# Fitting an antibody Fv to a charged helical face of a Prolixibacteraceae ATP-binding protein

A helical surface that mixes lysines and glutamates with exposed hydrophobic side chains poses an awkward problem: a binder must cover the nonpolar patches without stripping water from charges it cannot satisfy. An antibody Fv faced such a site on an ATP-binding protein from Prolixibacteraceae. All structures and binding effects described here were predicted by computation, and none was measured.

Target sequence: MNKNPEILAIKSDKQELKKVEQFLSRIFDENELPQKCFNKVLLCISEAVINSIEHGNKNDSRKKVDIEINCMKGNISIAVHDEGEGFDYTQVDDPTLRNNIKKEAGRGIHIIKSLCNHVEFRNEGKSVNINIDLQ

Starting Fv: VH: QVQLVQSGAEVKKPGASVKVSCKASGYTFAWHFIHWVRQAPGQGLEWVGWILPSADLTFYAQKFRGRVTMTRDTSISTAYMELSRLRSDDTAVYYCARLFLPGDGTSLDYWGRGTLVTVSS VL: QAVLTQPPSVSGAPGQRVTISCTGSSSNMGDDNEVHWYQQLPGTAPKLLIYGDNERHSGVPDRFSGSKSGTSASLAITGLQAEDEADYYCQSTGNSPSTWVFGGGTQLTVL

Folding the sequences together gives this model.
Amino acid sequence: MNKNPEILAIKSDKQELKKVEQFLSRIFDENELPQKCFNKVLLCISEAVINSIEHGNKNDSRKKVDIEINCMKGNISIAVHDEGEGFDYTQVDDPTLRNNIKKEAGRGIHIIKSLCNHVEFRNEGKSVNINIDLQ
Amino acid sequence: QVQLVQSGAEVKKPGASVKVSCKASGYTFAWHFIHWVRQAPGQGLEWVGWILPSADLTFYAQKFRGRVTMTRDTSISTAYMELSRLRSDDTAVYYCARLFLPGDGTSLDYWGRGTLVTVSS
Amino acid sequence: QAVLTQPPSVSGAPGQRVTISCTGSSSNMGDDNEVHWYQQLPGTAPKLLIYGDNERHSGVPDRFSGSKSGTSASLAITGLQAEDEADYYCQSTGNSPSTWVFGGGTQLTVL
Repeated sequence: MNKNPEILAIKSDKQELKKVEQFLSRIFDENELPQKCFNKVLLCISEAVINSIEHGNKNDSRKKVDIEINCMKGNISIAVHDEGEGFDYTQVDDPTLRNNIKKEAGRGIHIIKSLCNHVEFRNEGKSVNINIDLQ
Repeated sequence: QVQLVQSGAEVKKPGASVKVSCKASGYTFAWHFIHWVRQAPGQGLEWVGWILPSADLTFYAQKFRGRVTMTRDTSISTAYMELSRLRSDDTAVYYCARLFLPGDGTSLDYWGRGTLVTVSS
Repeated sequence: QAVLTQPPSVSGAPGQRVTISCTGSSSNMGDDNEVHWYQQLPGTAPKLLIYGDNERHSGVPDRFSGSKSGTSASLAITGLQAEDEADYYCQSTGNSPSTWVFGGGTQLTVL
């Protein structure tokens, strides 16, 4: 019943985020999801998609970002997949590196973690899975 | 301390365009929706639309589609609203305001002081 | 345009209780639509008072309270003070979660 996720594929281009907003709006309407949660979910999915476009796919418009949304009673599950090289955690944790990449990469992830009940990175950082309670 | 500082008053002729700015400080600009709300003299509040700066994602009230454009420059934490083909009934104070995420995320907690736009021949 | 209906004016004496109503429809003030309240003092920008039907924003005195039942919401002000003289607006989402609507406003006069 709710085992079949809704899927959207977009190019790695921020202009495609309008399609993500429309996709989410349709899912909220079709599944009668609580309208009061929409802006938080939109913010969270937008930041995940931006991370995939900018950090995963490096703004390469030939690469895609796949968004999967699965609605369950009282919960929404979102997975965002890119075609990038993944996240190199060892370089970010090196205490001798002086760069701004660690701060910038962590800021988007930090917002997702603050809005979501669960965030999991899979496939060496090429995928992020997000769960949000809809009250 | 959160602040939204808006550009100064403008006087325009019918048919012209106006671009109002809203500079944010005291929070991370990119991750908060900015709404634009106007108020004609002696009238109530009228919602114009919103922008999510990180995504450059906009949504406009039906009444303003085709005439309004909302943009931002995240390097200077500034949102903009441009209204074209101005008419005398566009005379109003134009406010920017920040989305308040607590609760249902559909209220506005900090407002700019407003920008008076006067359209007269 | 979707409309939230407020009385154009209310008045009260200092120390009294006043209420301001806000009425909508099931599409803009149903179970899934929360109502918010703003105070606009003369010559100033609006200020958030109540969000989420009944939650006071930071720094708002306890004498301000909100409630919602069905498609009707109410702002109550107890212990009315001269500085409460202002315009008050209710606000919710419209027919879609991306669309917003304000009430017409209520002018409160302190006698």

Antibody residues are marked HC (heavy chain) or LC (light chain), and unmarked residues belong to the target. Numbering runs sequentially along each chain. Each mutant was compared with the parent sequence, meaning the best design up to that point.

## LC P97E

LC P97E, in CDR-L3, sharply reduced predicted binding and was dropped. The proline had rested against the target's Gln35 and Phe38, whereas the mutant could not be placed reliably. Glutamate may have loosened the loop while setting a charge beside an aromatic ring.

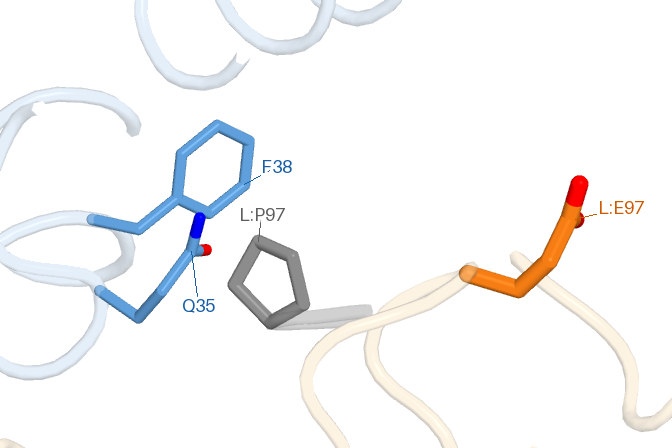
LC P97E overlaid on the parent pose near Gln35 and Phe38, with the old side chain gray, the new one orange and target residues blue. Throughout, dashed lines are the polar contacts of just the one model drawn; the text follows the consensus of the predictions, so the two can differ.

## HC L57Q and T58Q

Predicted binding was greatly reduced by HC L57Q with T58Q, so neither was kept. In CDR-H2, HC Leu57 had lain among Leu17, Lys18, Glu21 and Leu42, and the HC Thr58 backbone had hydrogen-bonded to Lys18. No dependable pose emerged. Losing the hydrophobic leucine was a plausible cause, although the two mutations were not separated.

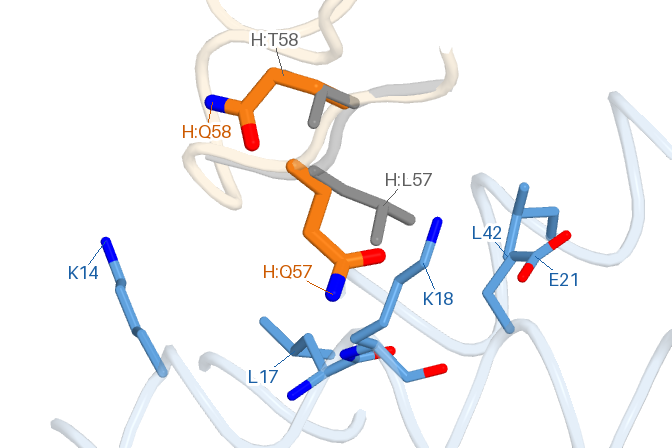
HC L57Q and T58Q overlaid on the parent pose near Leu17, Lys18, Glu21 and Leu42.

## HC W31F and L52A

Combining HC W31F with L52A reduced predicted binding severely, and the parent sequence stood. HC Trp31 in CDR-H1 had covered Glu47, Arg107, Gly108 and Ile111, while HC Leu52 in CDR-H2 met Leu43. Shrinking both probably removed too much packing surface, but the mutant's pose was too uncertain to tell.

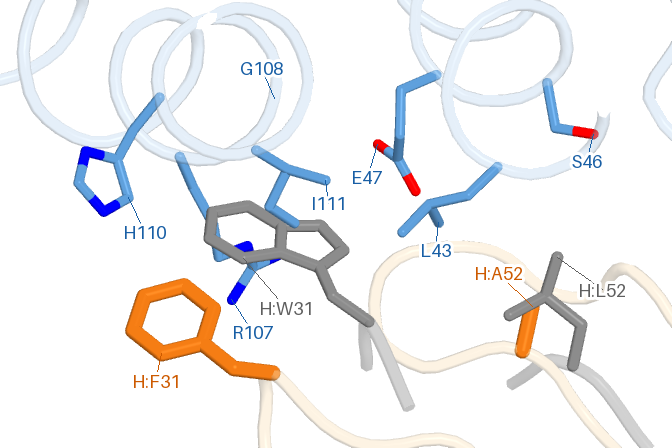
HC W31F and L52A with target Leu43, Glu47, Arg107 and Ile111.

## HC W31Y

HC W31Y improved predicted binding and entered the parent sequence. Tyrosine kept the contacts with Glu47, Arg107 and Ile111, giving up Gly108. Elsewhere, HC Leu99 reached Asn39 and LC Glu34 formed a salt bridge with Lys36. A smaller ring with a polar tip may have suited this partly charged patch better than the indole.

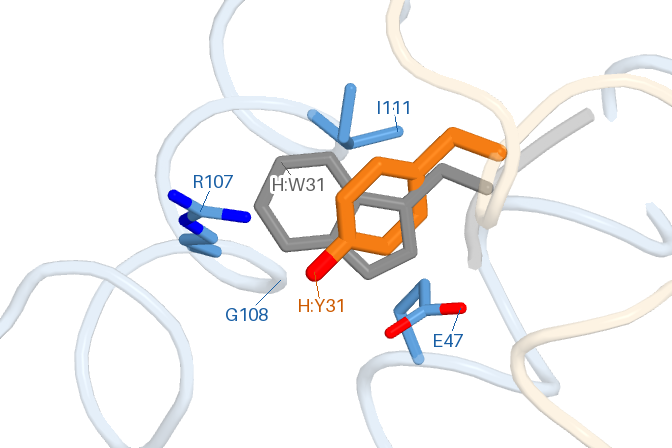
HC W31Y with target Glu47, Arg107, Gly108 and Ile111.

## HC Y31N and L52V

The mutant carrying HC Y31N and L52V showed much reduced predicted binding and was discarded. It lacked the ring that had met Glu47, Arg107 and Ile111, offered Leu43 a shorter side chain, and had no trustworthy pose. Lost packing was again a likely explanation, with neither mutation individually accountable.

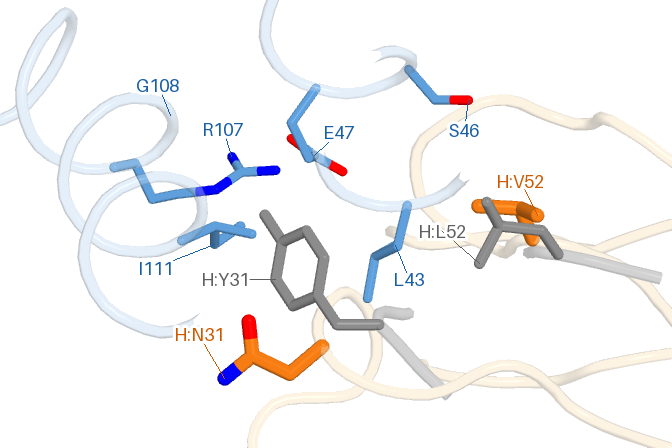
HC Y31N and L52V near target Leu43, Glu47, Arg107 and Ile111.

## HC Y31E

With HC Y31E, predicted binding was reduced, so tyrosine stayed. Glutamate still touched Ile111 and Arg107, even making a salt bridge with the latter, but lost Glu47. The LC Glu34 bridge to Lys36 and the LC Pro97 contact with Phe38 also disappeared. The new ion pair apparently could not replace an aromatic face.

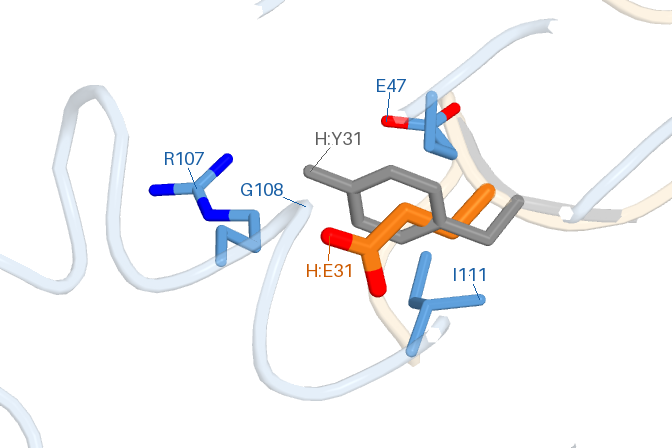
HC Y31E beside target Glu47, Arg107, Gly108 and Ile111.

## LC N95H

LC N95H left predicted binding essentially unchanged and was not adopted. This CDR-L3 asparagine had only grazed Gln35, and histidine merely brushed Asp29 and Gln35. The position seemed too peripheral for the exchange to matter.

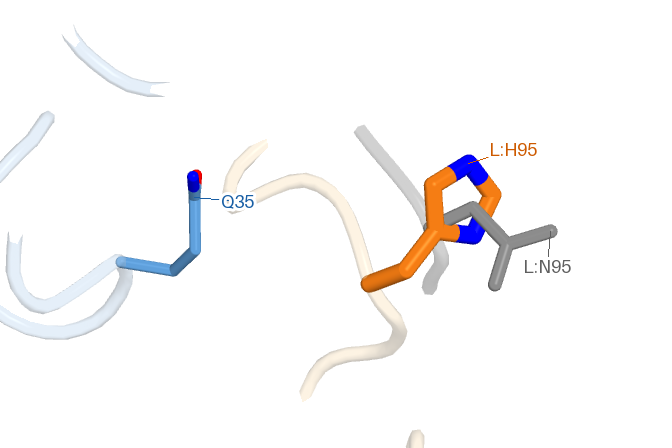
LC N95H beside target Gln35.

## HC D104S and LC N33S

Together, HC D104S and LC N33S improved predicted binding, and both were carried forward. In CDR-H3, HC Ser104 lay against Lys36 as the aspartate had. In CDR-L1, LC Ser33 gave up the asparagine's hydrogen bond to Gln35, retaining only glancing contacts.

New hydrogen bonds joined the HC Leu101 backbone to Lys40 and the LC Asp32 backbone to that of Lys36, while HC Phe33 and HC Leu99 lost Asn39. The smaller side chains may have let the loops settle differently, though neither was tested alone.

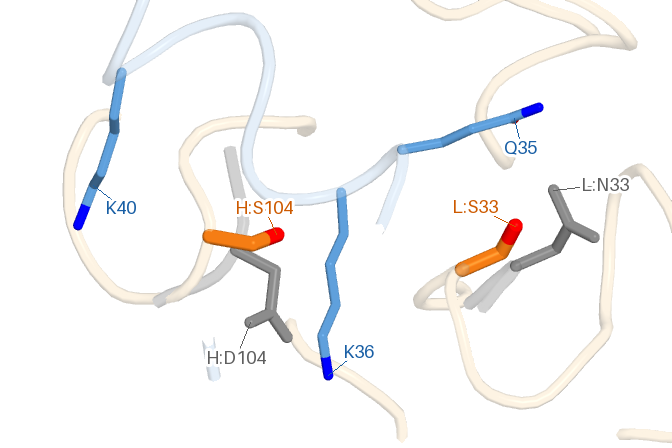
HC D104S and LC N33S with target Gln35, Lys36 and Lys40.

## HC F33L

Predicted binding was reduced by HC F33L in CDR-H1, and phenylalanine was retained. Its ring had pressed against Leu42, whereas leucine only skimmed Leu43. HC Ala55 gained a contact with Ile50, but this presumably did not repay the loss at Leu42.

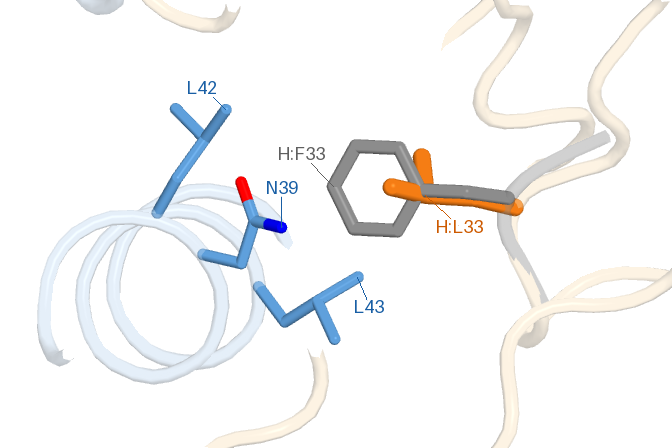
HC F33L with target Asn39, Leu42 and Leu43.

## HC S54L

HC S54L improved predicted binding and joined the parent sequence. This CDR-H2 serine had made a hydrogen bond to Glu47 and a backbone hydrogen bond to Lys14. Leucine traded both for packing against Ser46, Glu47 and Ile50. HC Phe33 regained Asn39 and HC Ala55 met Leu17, although HC Tyr31 lost Arg107 and LC Ser98 lost a hydrogen bond to Glu21.

Exposed hydrogen bonds often contribute little because water competes for them, so covering the nonpolar Ile50 was probably worth more.

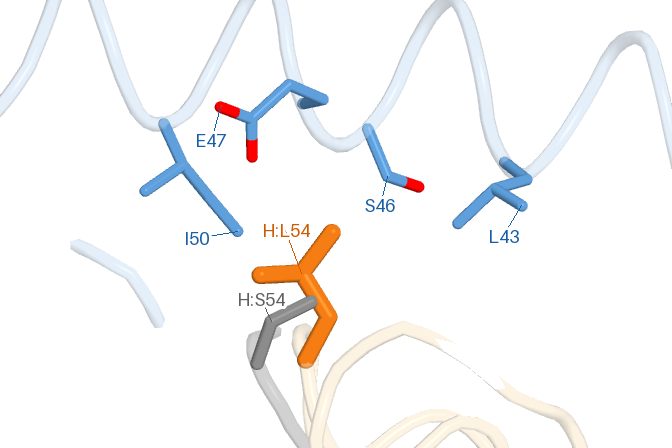
HC S54L with target Leu43, Ser46, Glu47 and Ile50.

## HC L57D

HC L57D strongly reduced predicted binding and was rejected. Aspartate remained against Lys18 and Glu21 but lost both Leu17 and Leu42, and its carboxylate sat close to that of Glu21. Charge repulsion likely compounded the loss of hydrophobic contact, a reading consistent with the earlier mutant that carried glutamine here.

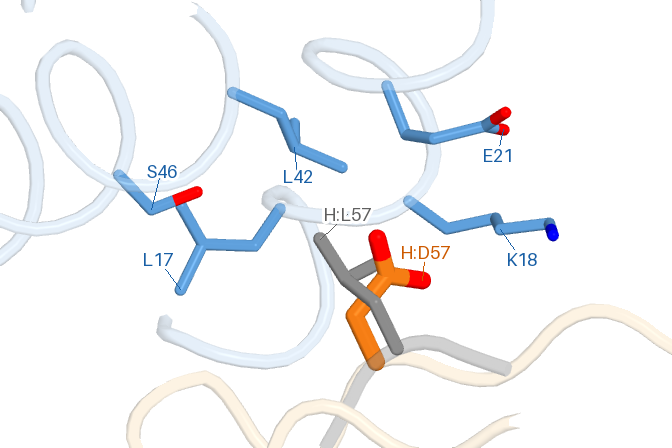
HC L57D among target Leu17, Lys18, Glu21 and Leu42.

## HC Y31R and LC D32W

Pairing HC Y31R with LC D32W greatly reduced predicted binding, and neither went forward. Arginine preserved the tyrosine's contacts with Glu47 and Ile111 and added salt bridges to target Glu47 and Glu104. In CDR-L1, tryptophan touched Pro34 just as aspartate had, while elsewhere HC Leu57 lost Leu17. These contacts did not explain so large a drop, and either mutation could have been responsible.

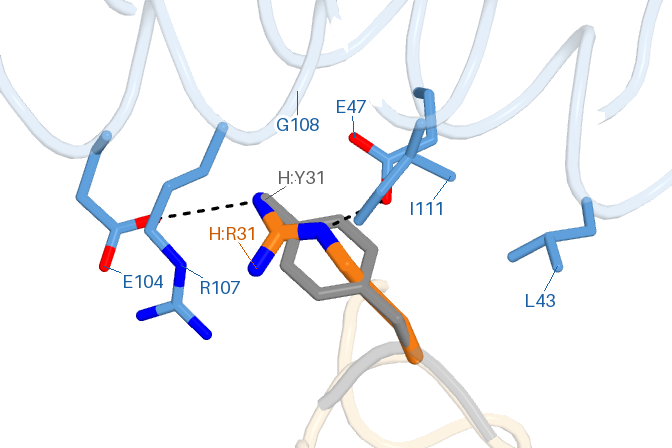
HC Y31R with target Glu47, Glu104, Arg107 and Ile111.

## HC P102Q and LC S98I

Predicted binding improved with HC P102Q and LC S98I, and both were kept. In CDR-L3, LC Ser98 had scarcely reached Phe38 and Asn39. Isoleucine nestled against Gln35, Lys36 and Phe38 and made a backbone hydrogen bond to Gln35.

In CDR-H3, HC Pro102 had brushed Lys40, and glutamine made no persistent contact, though neighbouring HC Leu101 gained Leu43. The isoleucine made the more visible change, but removing the proline could also have helped by relaxing its loop.

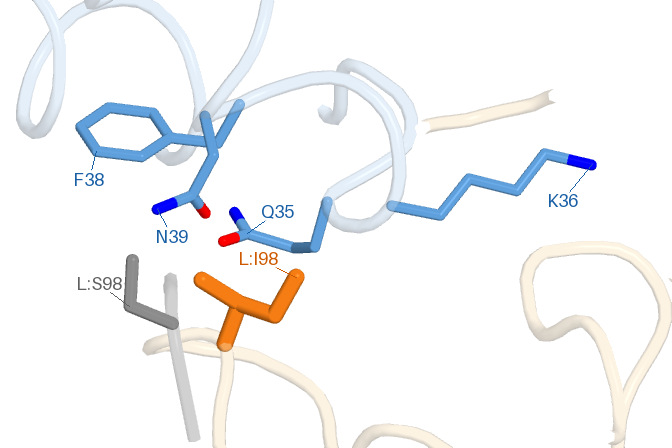
LC S98I with target Gln35, Lys36, Phe38 and Asn39.

## HC F33Y and L52I

HC F33Y with L52I reduced predicted binding, leaving the parent sequence in place. The two positions exchanged partners: the ring moved from Leu42 to Leu43, and the aliphatic side chain from Leu43 to Leu42. Tyrosine kept Asn39 and hydrogen-bonded to its backbone, but HC Leu54 lost Ser46, LC Ile98 lost Gln35, and framework HC Arg72 approached the like-charged Lys14. The rearrangement seemed to cost more than it returned.

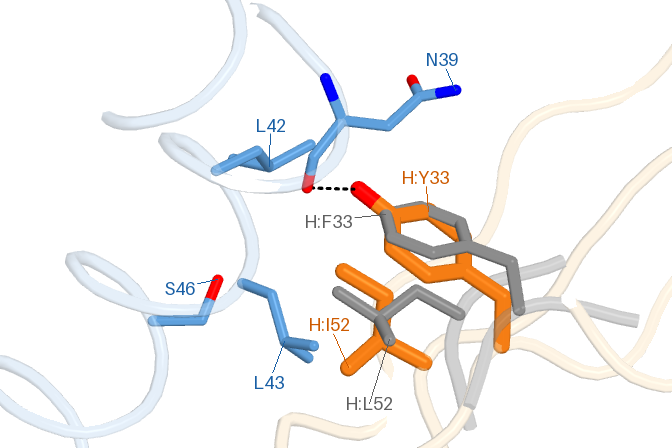
HC F33Y and L52I with target Asn39, Leu42, Leu43 and Ser46.

## LC W100F

Predicted binding was sharply reduced by LC W100F, so tryptophan remained. This CDR-L3 residue had made only marginal contact with Asn39, and phenylalanine made no stable contact at all. Farther away, HC Leu54 lost Ile50, HC Leu101 lost Leu43 and HC Thr106 lost Lys36, despite some gains at Gln35 and Asn39. The tryptophan may have supported the heavy-chain loops, since its direct contact could hardly explain the effect.

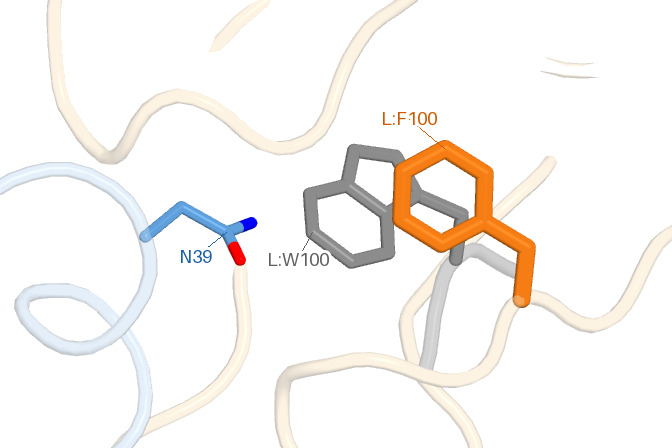
LC W100F near target Asn39.

## The best design and what this target favored

The best design carried HC W31Y, S54L, P102Q and D104S with LC N33S and S98I. Its predicted binding was greatly improved over the start, and its interface was modelled with confidence.

Final Fv: VH: QVQLVQSGAEVKKPGASVKVSCKASGYTFAYHFIHWVRQAPGQGLEWVGWILPLADLTFYAQKFRGRVTMTRDTSISTAYMELSRLRSDDTAVYYCARLFLQGSGTSLDYWGRGTLVTVSS VL: QAVLTQPPSVSGAPGQRVTISCTGSSSNMGDDSEVHWYQQLPGTAPKLLIYGDNERHSGVPDRFSGSKSGTSASLAITGLQAEDEADYYCQSTGNSPITWVFGGGTQLTVL

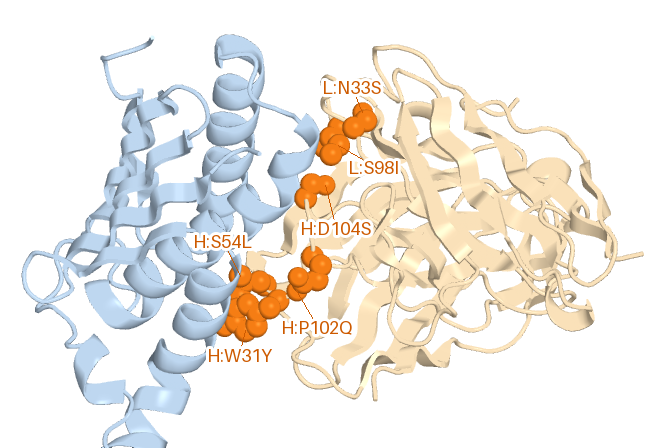
The whole final complex, with the target pale blue, the Fv pale orange and side chains that differ from the start as orange spheres.

The predictions favored hydrophobic cover for the target's Leu17, Leu42, Leu43 and Ile50. HC Phe33 and HC Trp50 set rings against Leu42, HC Leu52 and HC Leu101 covered Leu43, HC Leu54 reached Ile50, and HC Leu57 spanned Leu17 and Leu42. Single mutations supported phenylalanine at HC 33 and leucine at HC 54 and HC 57.

Around that core, the models preferred tyrosine at HC 31, against Glu47 and Ile111, and tryptophan at LC 100, probably as a structural support. Paired mutations suggested isoleucine at LC 98 beside Phe38 and small neutral residues at HC 104 and LC 33 near Lys36, while the HC Gly103 backbone engaged Lys40.

The predictions disfavored acidic residues at HC 31, HC 57 and LC 97, shrinking HC 31 and HC 52 together, and trimming the aromatic side chains at HC 33 or LC 100. Despite the site's many charges, no mutant that introduced a charged side chain improved predicted binding, even when it formed a salt bridge.